Researcher: The target is the RNA polymerase sigma-24 subunit, ECF subfamily, from Odoribacteraceae: MSIQSDTYLLKSGDTAAFERVFQYYSRSMFYVAMGLVEDRQIAEDAVQESFINLWAHREQINPDYDLQYYLNQSVRNYIYKYFRHCRVREKHAEALIREYKFWADYKSEDLAEKVENVRELLLSLPENCRKIFVMAVIEGTGYAETASKLNVSVNTVKSQVKIAYRKLKGMWGISENELLLFLIFIYLKKF

The starting minibinder is: FSYRKVMKKFFKILKLIEEWSKSGQSEELTDEIIEAIFELVFEPENPKILEKMLKVILKDIKPAQ

In silico complex, binder last:
Amino acid sequence: MSIQSDTYLLKSGDTAAFERVFQYYSRSMFYVAMGLVEDRQIAEDAVQESFINLWAHREQINPDYDLQYYLNQSVRNYIYKYFRHCRVREKHAEALIREYKFWADYKSEDLAEKVENVRELLLSLPENCRKIFVMAVIEGTGYAETASKLNVSVNTVKSQVKIAYRKLKGMWGISENELLLFLIFIYLKKF
Amino acid sequence: FSYRKVMKKFFKILKLIEEWSKSGQSEELTDEIIEAIFELVFEPENPKILEKMLKVILKDIKPAQ
């Protein structure tokens, strides 16, 4: 398989092609990053984020464009953003360290109990807010179809989803990553 | 390189989701995905990188709409 063929496959969602593209480009991207920043961890983060974003926006790939040039610019852009944010990093460093420690200790908690707590918190939402969030987010029906089925505007669906997220995060006192993890497990197990 | 180890775990999850979707969302593959996600989450890693990975995973398990 050529790298050009793998770019077409990646655009179509082929996970094996995505991994081959990573293996082909990741080392050169790492050295581009190390040419801009001496911190090895920042260079590694730049490569990781660039590939995560490539996958997330894979449908927007133009296979006729130079993917190496695109990925190199993505790495450079990450590192330039890092340097712009250095002036404020001490205010944010403690929040990142606290979130890292939370995940390191997470394995000691009962996942089934945490998932059940999400259900109880969902039941505490106003009935219409809960119906909208469950249909649009948990069941994945989509905002337009949810709006049609519940006889409300699409903007109403959007606002109620935002309210539900805010209430769930506030009630739990949890990070975005913990909420994302629980939503993934709820969807996978169809609780 | 340590980032390659984390990226391999991410690729494994993406491949399992692809198989899971093709299988009609089999219970066996659901359990494999959950275990693979725990392996990813329990690796020490930048929380912002993990956030981006979890957002991608959540999008990929949901129906396209």
């Amino acid at each position: 398989m050529s790298i050009q063929s793998d770019t077409y496959l990646l655009k179509s969602g082929d996970t094996a092609a995505f991994e081959r593209v990573f293996q082909y480009y990741s080392r050169s991207m790492f050295y581009v990053a190390m040419g801009l920043v001496e911190d090895r961890q920042i260079a590694e983060d730049a490569v990781q984020e660039s590939f995560i974003n490539l996958w997330a926006h894979r449908e927007q790939i133009n296979p006729d464009y130079d993917l190496q040039y695109y990925l190199n610019q993505s790495v450079r852009n990450y590192i330039y953003k890092y340097f712009r944010h250095c002036r404020v990093r001490e205010k944010h460093a403690e929040a990142l360290i606290r979130e890292y420690k939370f995940w390191a200790d997470y394995k000691s908690e009962d996942l089934a109990e945490k998932v059940e707590n999400v259900r109880e918190l969902l039941l505490s939402l106003p009935e219409n807010c809960r119906k909208i969030f469950v249909m649009a987010v948990i069941e994945g029906t989509g905002y337009a179809e949810t709006a049609s089925k519940l006889n409300v505007s699409v903007n109403t669906v959007k606002s109620q989803v935002k309210i539900a997220y805010r209430k769930l995060k506030g009630m739990w006192g949890i990070s975005e990553n913990e909420l994302l993890l629980f939503l993934i497990f709820i969807y996978l197990k169809k609780f | 390189f340590s980032y390659r180890k984390v990226m391999k775990k991410f690729f494994k999850i993406l491949k399992l989701i692809e198989e899971w979707s093709k299988s009609g969302q089999s219970e066996e593959l659901t359990d494999e995905i959950i275990e693979a996600i725990f392996e990813l989450v329990f690796e020490p890693e930048n929380p912002k990188i993990l956030e981006k990975m979890l957002k991608v995973i959540l999008k990929d398990i949901k129906p396209a709409q």

Modeller: Every structure and change in binding here is a prediction, not a measurement.

Researcher: What is your verdict on binder Glu18 to Tyr: a help, a hindrance, or neither?

Modeller: Neither, by prediction. Glu18, in helix 1, hydrogen-bonds to target Thr15, while Tyr finds no lasting partner. That bond appears dispensable. The starting design remains the parent, the best so far.

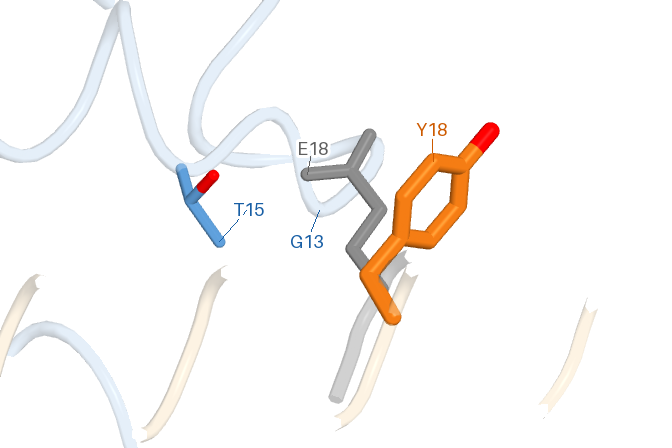
Binder Glu18 to Tyr, with the old side chain gray, the new one orange, and target Gly13 and Thr15 blue. Throughout, dashed lines are the polar contacts of just the one model drawn; the text counts only contacts that most of the models share.

Researcher: Tell me plainly whether binder Ile57 to Ala helps or harms.

Modeller: Neither, as modelled. Shortening this helix 3 residue removes its contact with target Ile184. The binder shifts, losing contacts at target Leu188 and Lys190 but gaining others at Phe18, Tyr165 and Arg166, which may compensate. Ile57 stays.

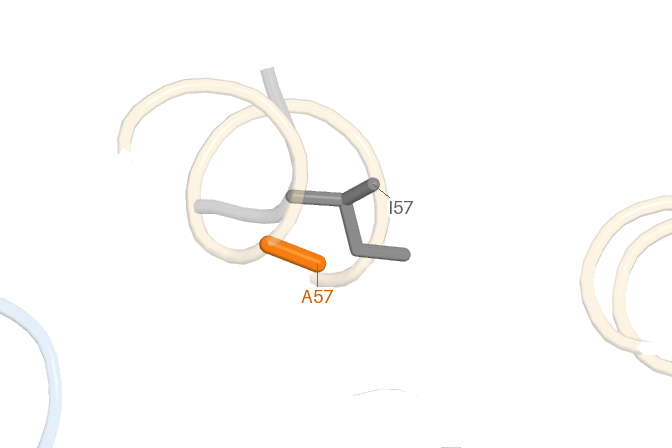
Binder Ile57 to Ala, with the old binder overlaid on the new pose.

Researcher: If Ser2 to Lys and Phe38 to Val both go into the binder, is the complex more or less stable?

Modeller: More stable, the prediction says, and this variant becomes the parent. In helix 1, Ser2 hydrogen-bonds to target Glu44, which Lys only grazes. In helix 2, Phe38 rests against target Leu111 and Phe185, while Val just reaches Phe185. Thinner contacts don't explain the gain, and this variant cannot separate the replacements.

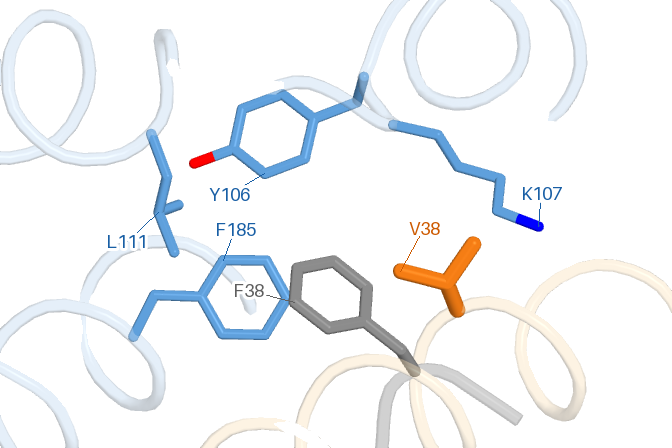
Binder Phe38 to Val, with target Tyr106, Lys107, Leu111 and Phe185.

Researcher: Does binder Thr30 to Asp strengthen the hold on the target?

Modeller: Yes, predicted binding strengthens, so Asp30 is carried forward. Thr30, in helix 2, lies against target Leu188; Asp only brushes Leu188 and Lys189. A negative charge may suit the target's nearby lysines.

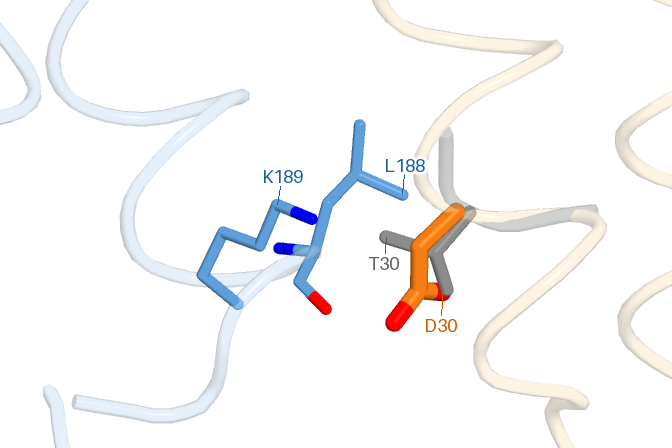
Binder Thr30 to Asp, overlaid on the new pose, with target Leu188 and Lys189.

Researcher: Will Phe11 to Ile let the binder engage more strongly?

Modeller: Yes, more strongly as computed, and Ile11 joins the parent. Both side chains reach from helix 1 to target Phe18, Glu19 and Phe22. Binder Arg4 leaves target Phe22, but binder Tyr3 gains a backbone hydrogen bond with target Glu44, and binder Lys15 settles against target Glu19. The smaller hydrophobic side chain may seat the helix better.

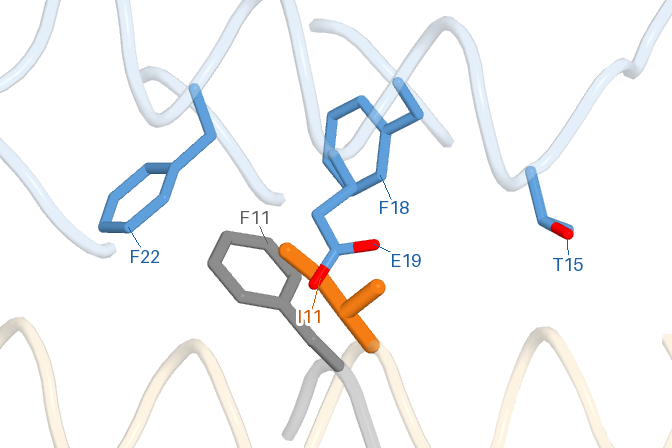
Binder Phe11 to Ile, with target Thr15, Phe18, Glu19 and Phe22.

Researcher: Would binder Val38 to Phe make binding worse or better?

Modeller: Worse, by prediction. Val38 skims target Phe185, whereas the restored ring meets target Val137, Val161, Tyr165 and Leu183 in a shifted pose. This isolates position 38 and supports keeping Val, perhaps because less bulk lets helix 2 sit more comfortably.

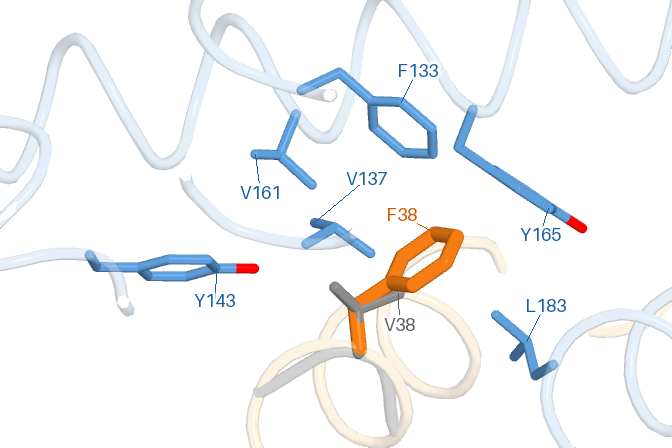
Binder Val38 to Phe, overlaid on the new pose, with target Val137, Val161, Tyr165 and Leu183.

Researcher: Is binder Ile61 to Trp a help, a hindrance, or neither?

Modeller: A predicted hindrance. Ile61, in helix 3, nestles among target Ile184, Tyr187 and Leu188. With Trp the binder moves, leaving the ring only glancing contact with target Glu176 and Leu180. It is probably too large for the original hydrophobic patch.

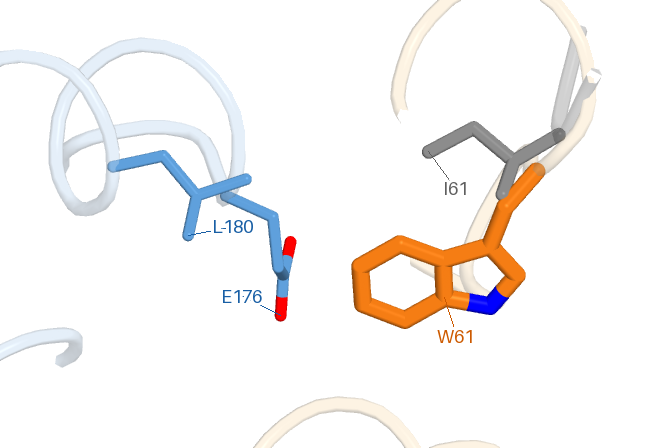
Binder Ile61 to Trp, overlaid on the new pose, with target Glu176 and Leu180.

Researcher: Does binder Lys2 to Tyr help or harm?

Modeller: It harms predicted binding greatly. Both side chains hardly reach target Glu44, so their own contacts don't explain it. The pose changes, and binder Tyr3 loses its backbone hydrogen bond with that glutamate, which may contribute.

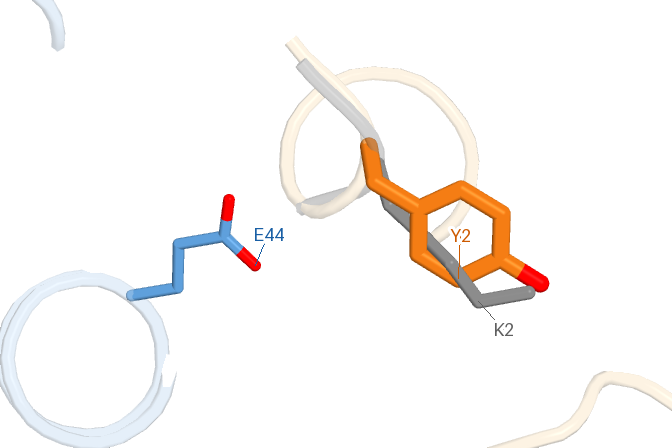
Binder Lys2 to Tyr, overlaid on the new pose, with target Glu44.

Researcher: With binder Pro63 to Lys, is the complex more or less stable?

Modeller: About equally stable, as modelled. Pro63, in the binder's tail, leans on target Tyr187. Lys instead forms a salt bridge with target Glu59 but approaches the positive Arg58, while binder Ile61 loses some packing. Gains and losses may cancel, and Pro63 stays.

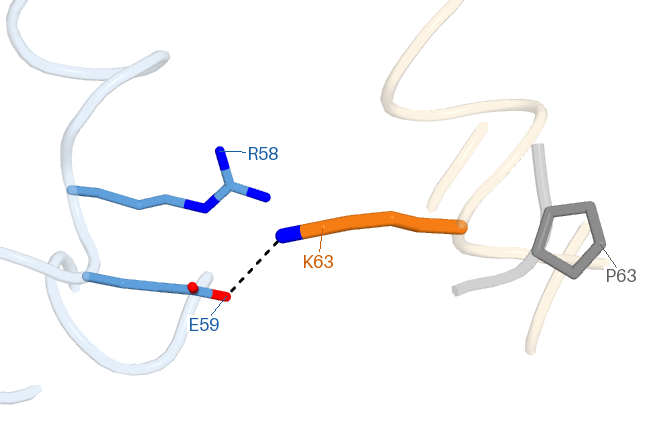
Binder Pro63 to Lys, overlaid on the new pose, with target Arg58 and Glu59.

Researcher: Does Arg4 to Phe strengthen the binder's hold?

Modeller: No, predicted binding stays roughly where it is. This helix 1 replacement trades a hydrogen bond to target Ser26 for packing against target Phe22, and some contacts elsewhere disappear. The exchange seems about even, and Arg4 remains.

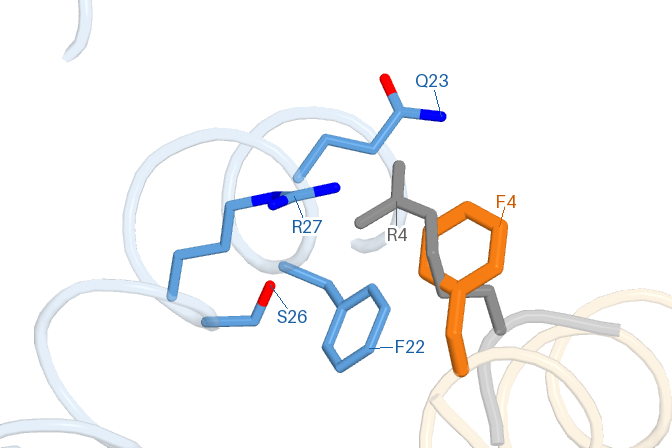
Binder Arg4 to Phe, with target Phe22, Gln23, Ser26 and Arg27.

Researcher: Will Met7 to Tyr let the binder engage more strongly?

Modeller: No, far less strongly, by prediction. Met7, in helix 1, fits against target Phe22 and Gln48. The variant cannot be placed reliably, so its contacts are unknown. A rigid ring may not fit where flexible methionine does.

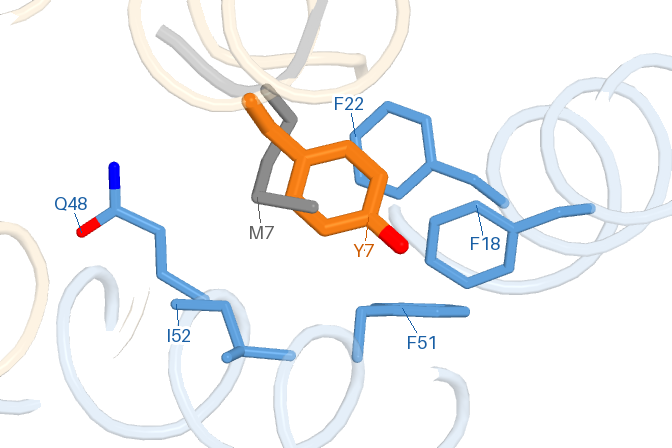
Binder Met7 to Tyr, overlaid on the parent's pose, with target Phe18, Phe22, Gln48, Phe51 and Ile52.

Researcher: Would binder Asp30 to Glu make binding worse or better?

Modeller: Neither, as computed. Where Asp30 grazes target Leu188, the longer Glu makes a salt bridge with target Lys190, but binder Asp31 loses its bridge to target Lys189. Either acid seems to suit this positive patch, and the parent keeps Asp.

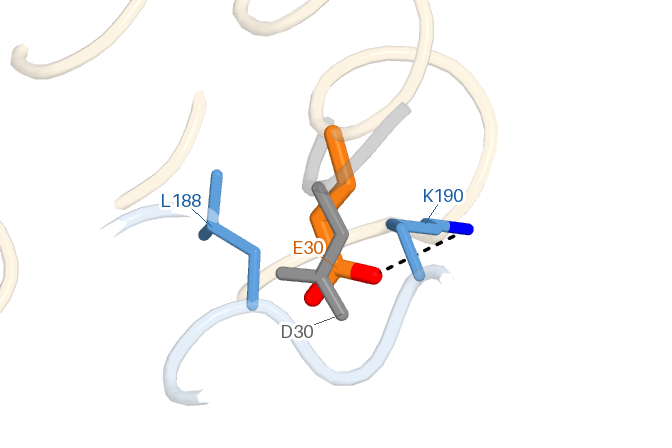
Binder Asp30 to Glu, with target Leu188 and Lys190.

Researcher: Your verdict on binder Glu45 to Asp: help, hindrance, or neither?

Modeller: Neither, the prediction says. Glu45, in the loop before helix 3, rests on target Gln41; the shorter Asp only skims target Gln41 and Tyr100. Some neighbouring packing also goes, apparently at little cost. Glu45 stays.

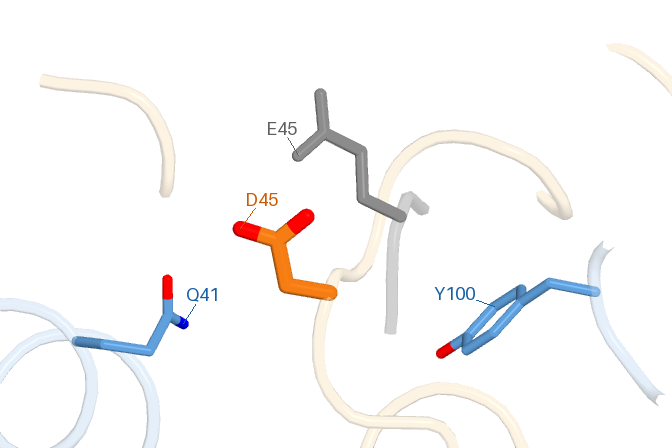
Binder Glu45 to Asp, with target Gln41 and Tyr100.

Researcher: Tell me whether binder Lys2 to Arg together with Lys62 to Trp helps or harms.

Modeller: It harms predicted binding, so neither is kept. Arg, like Lys2, scarcely meets target Glu44. In the tail, Lys62 lies against target Tyr187, whereas Trp meets target Lys169 in a shifted pose that sheds contacts with target Leu188, Lys189 and Lys190. Either replacement could be responsible.

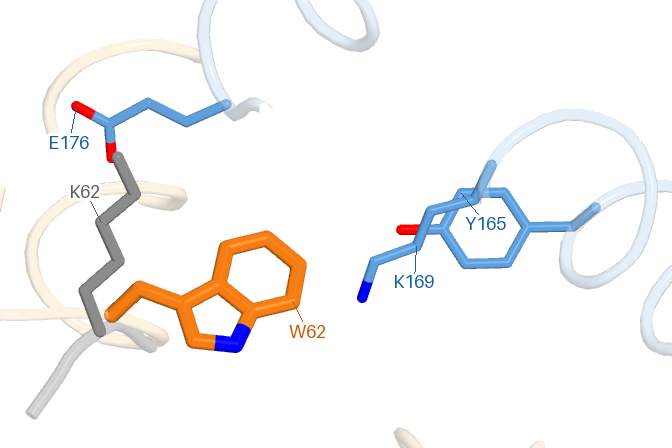
Binder Lys62 to Trp, overlaid on the new pose, with target Tyr165, Lys169 and Glu176.

Researcher: If Ile37 to Trp goes into the binder, is the complex more or less stable?

Modeller: Much less stable, as modelled. Ile37, in helix 2, sits against target Phe185. Trp meets target Ile184 instead, and the displaced binder loses contacts along target Leu188 through Lys190. The large ring probably crowds this hydrophobic surface.

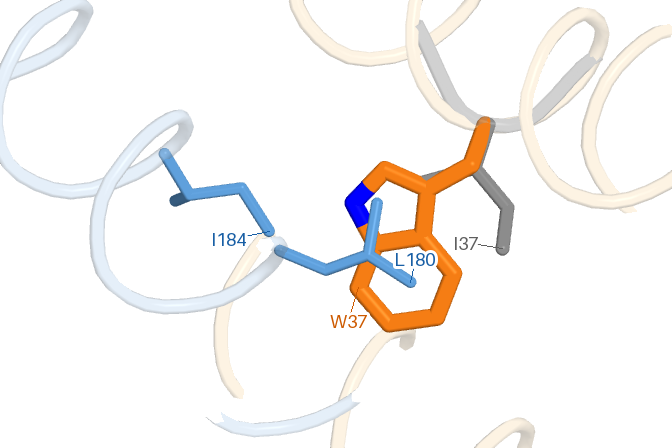
Binder Ile37 to Trp, overlaid on the new pose, with target Leu180 and Ile184.

Researcher: Does Ile49 to Asn strengthen the binder's hold?

Modeller: No, predicted binding gets far weaker. Ile49, in helix 3, lies across target Asp45, Gln48 and Glu49. Asn hydrogen-bonds to target Gln48 and the Asp45 backbone, and contacts Glu49 and Ile52. Those bonds may not repay the cost of stripping water from an amide and losing a hydrophobic side chain.

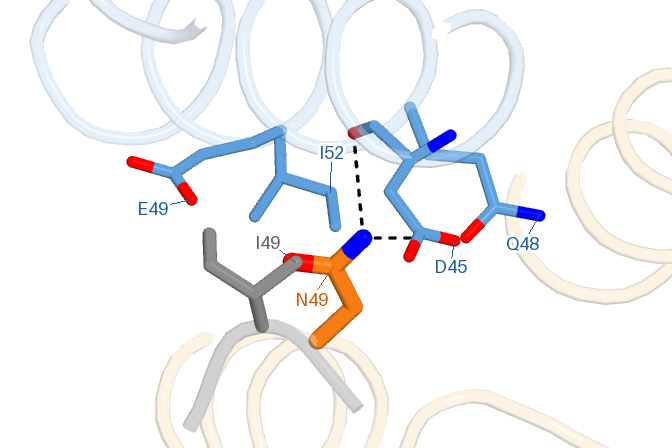
Binder Ile49 to Asn, with target Asp45, Gln48, Glu49 and Ile52.

Researcher: Which variant is best overall?

Modeller: The one carrying Ser2 to Lys, Phe11 to Ile, Thr30 to Asp and Phe38 to Val. It has a confidently modelled interface and is predicted to bind far better than the start: FKYRKVMKKFIKILKLIEEWSKSGQSEELDDEIIEAIVELVFEPENPKILEKMLKVILKDIKPAQ

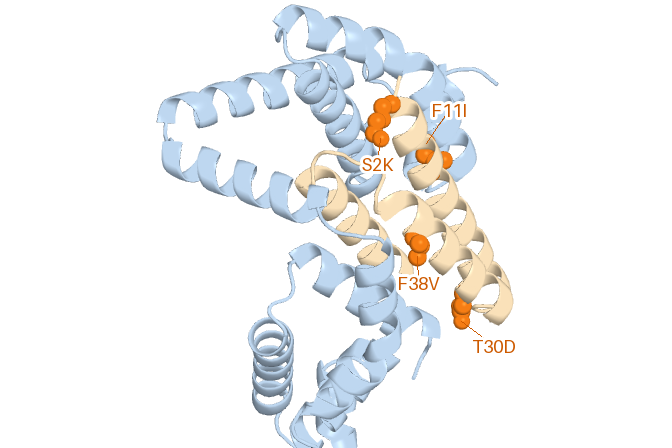
The whole final complex, with the target pale blue, the binder pale orange, and side chains differing from the start as orange spheres.

Researcher: What does this target want from a binder?

Modeller: The predictions favor medium-sized hydrophobic side chains: binder Met7 and Ile11 around target Phe22, binder Ile49 beside target Gln48, and binder Ile37 and Ile61 along the target helix bearing Ile184, Phe185 and Leu188. Binder Tyr3, Ile34 and Leu54 also make broad contacts, though no variant tests them.

On the binder, they also favor a small Val at 38 and an acid at 30, while positions 4, 18, 45, 57 and 63 tolerate the replacements tried. They argue against aromatic rings at 2, 7, 11, 37, 38 and 61, and against trading Ile49 for polar Asn, even with new hydrogen bonds in return.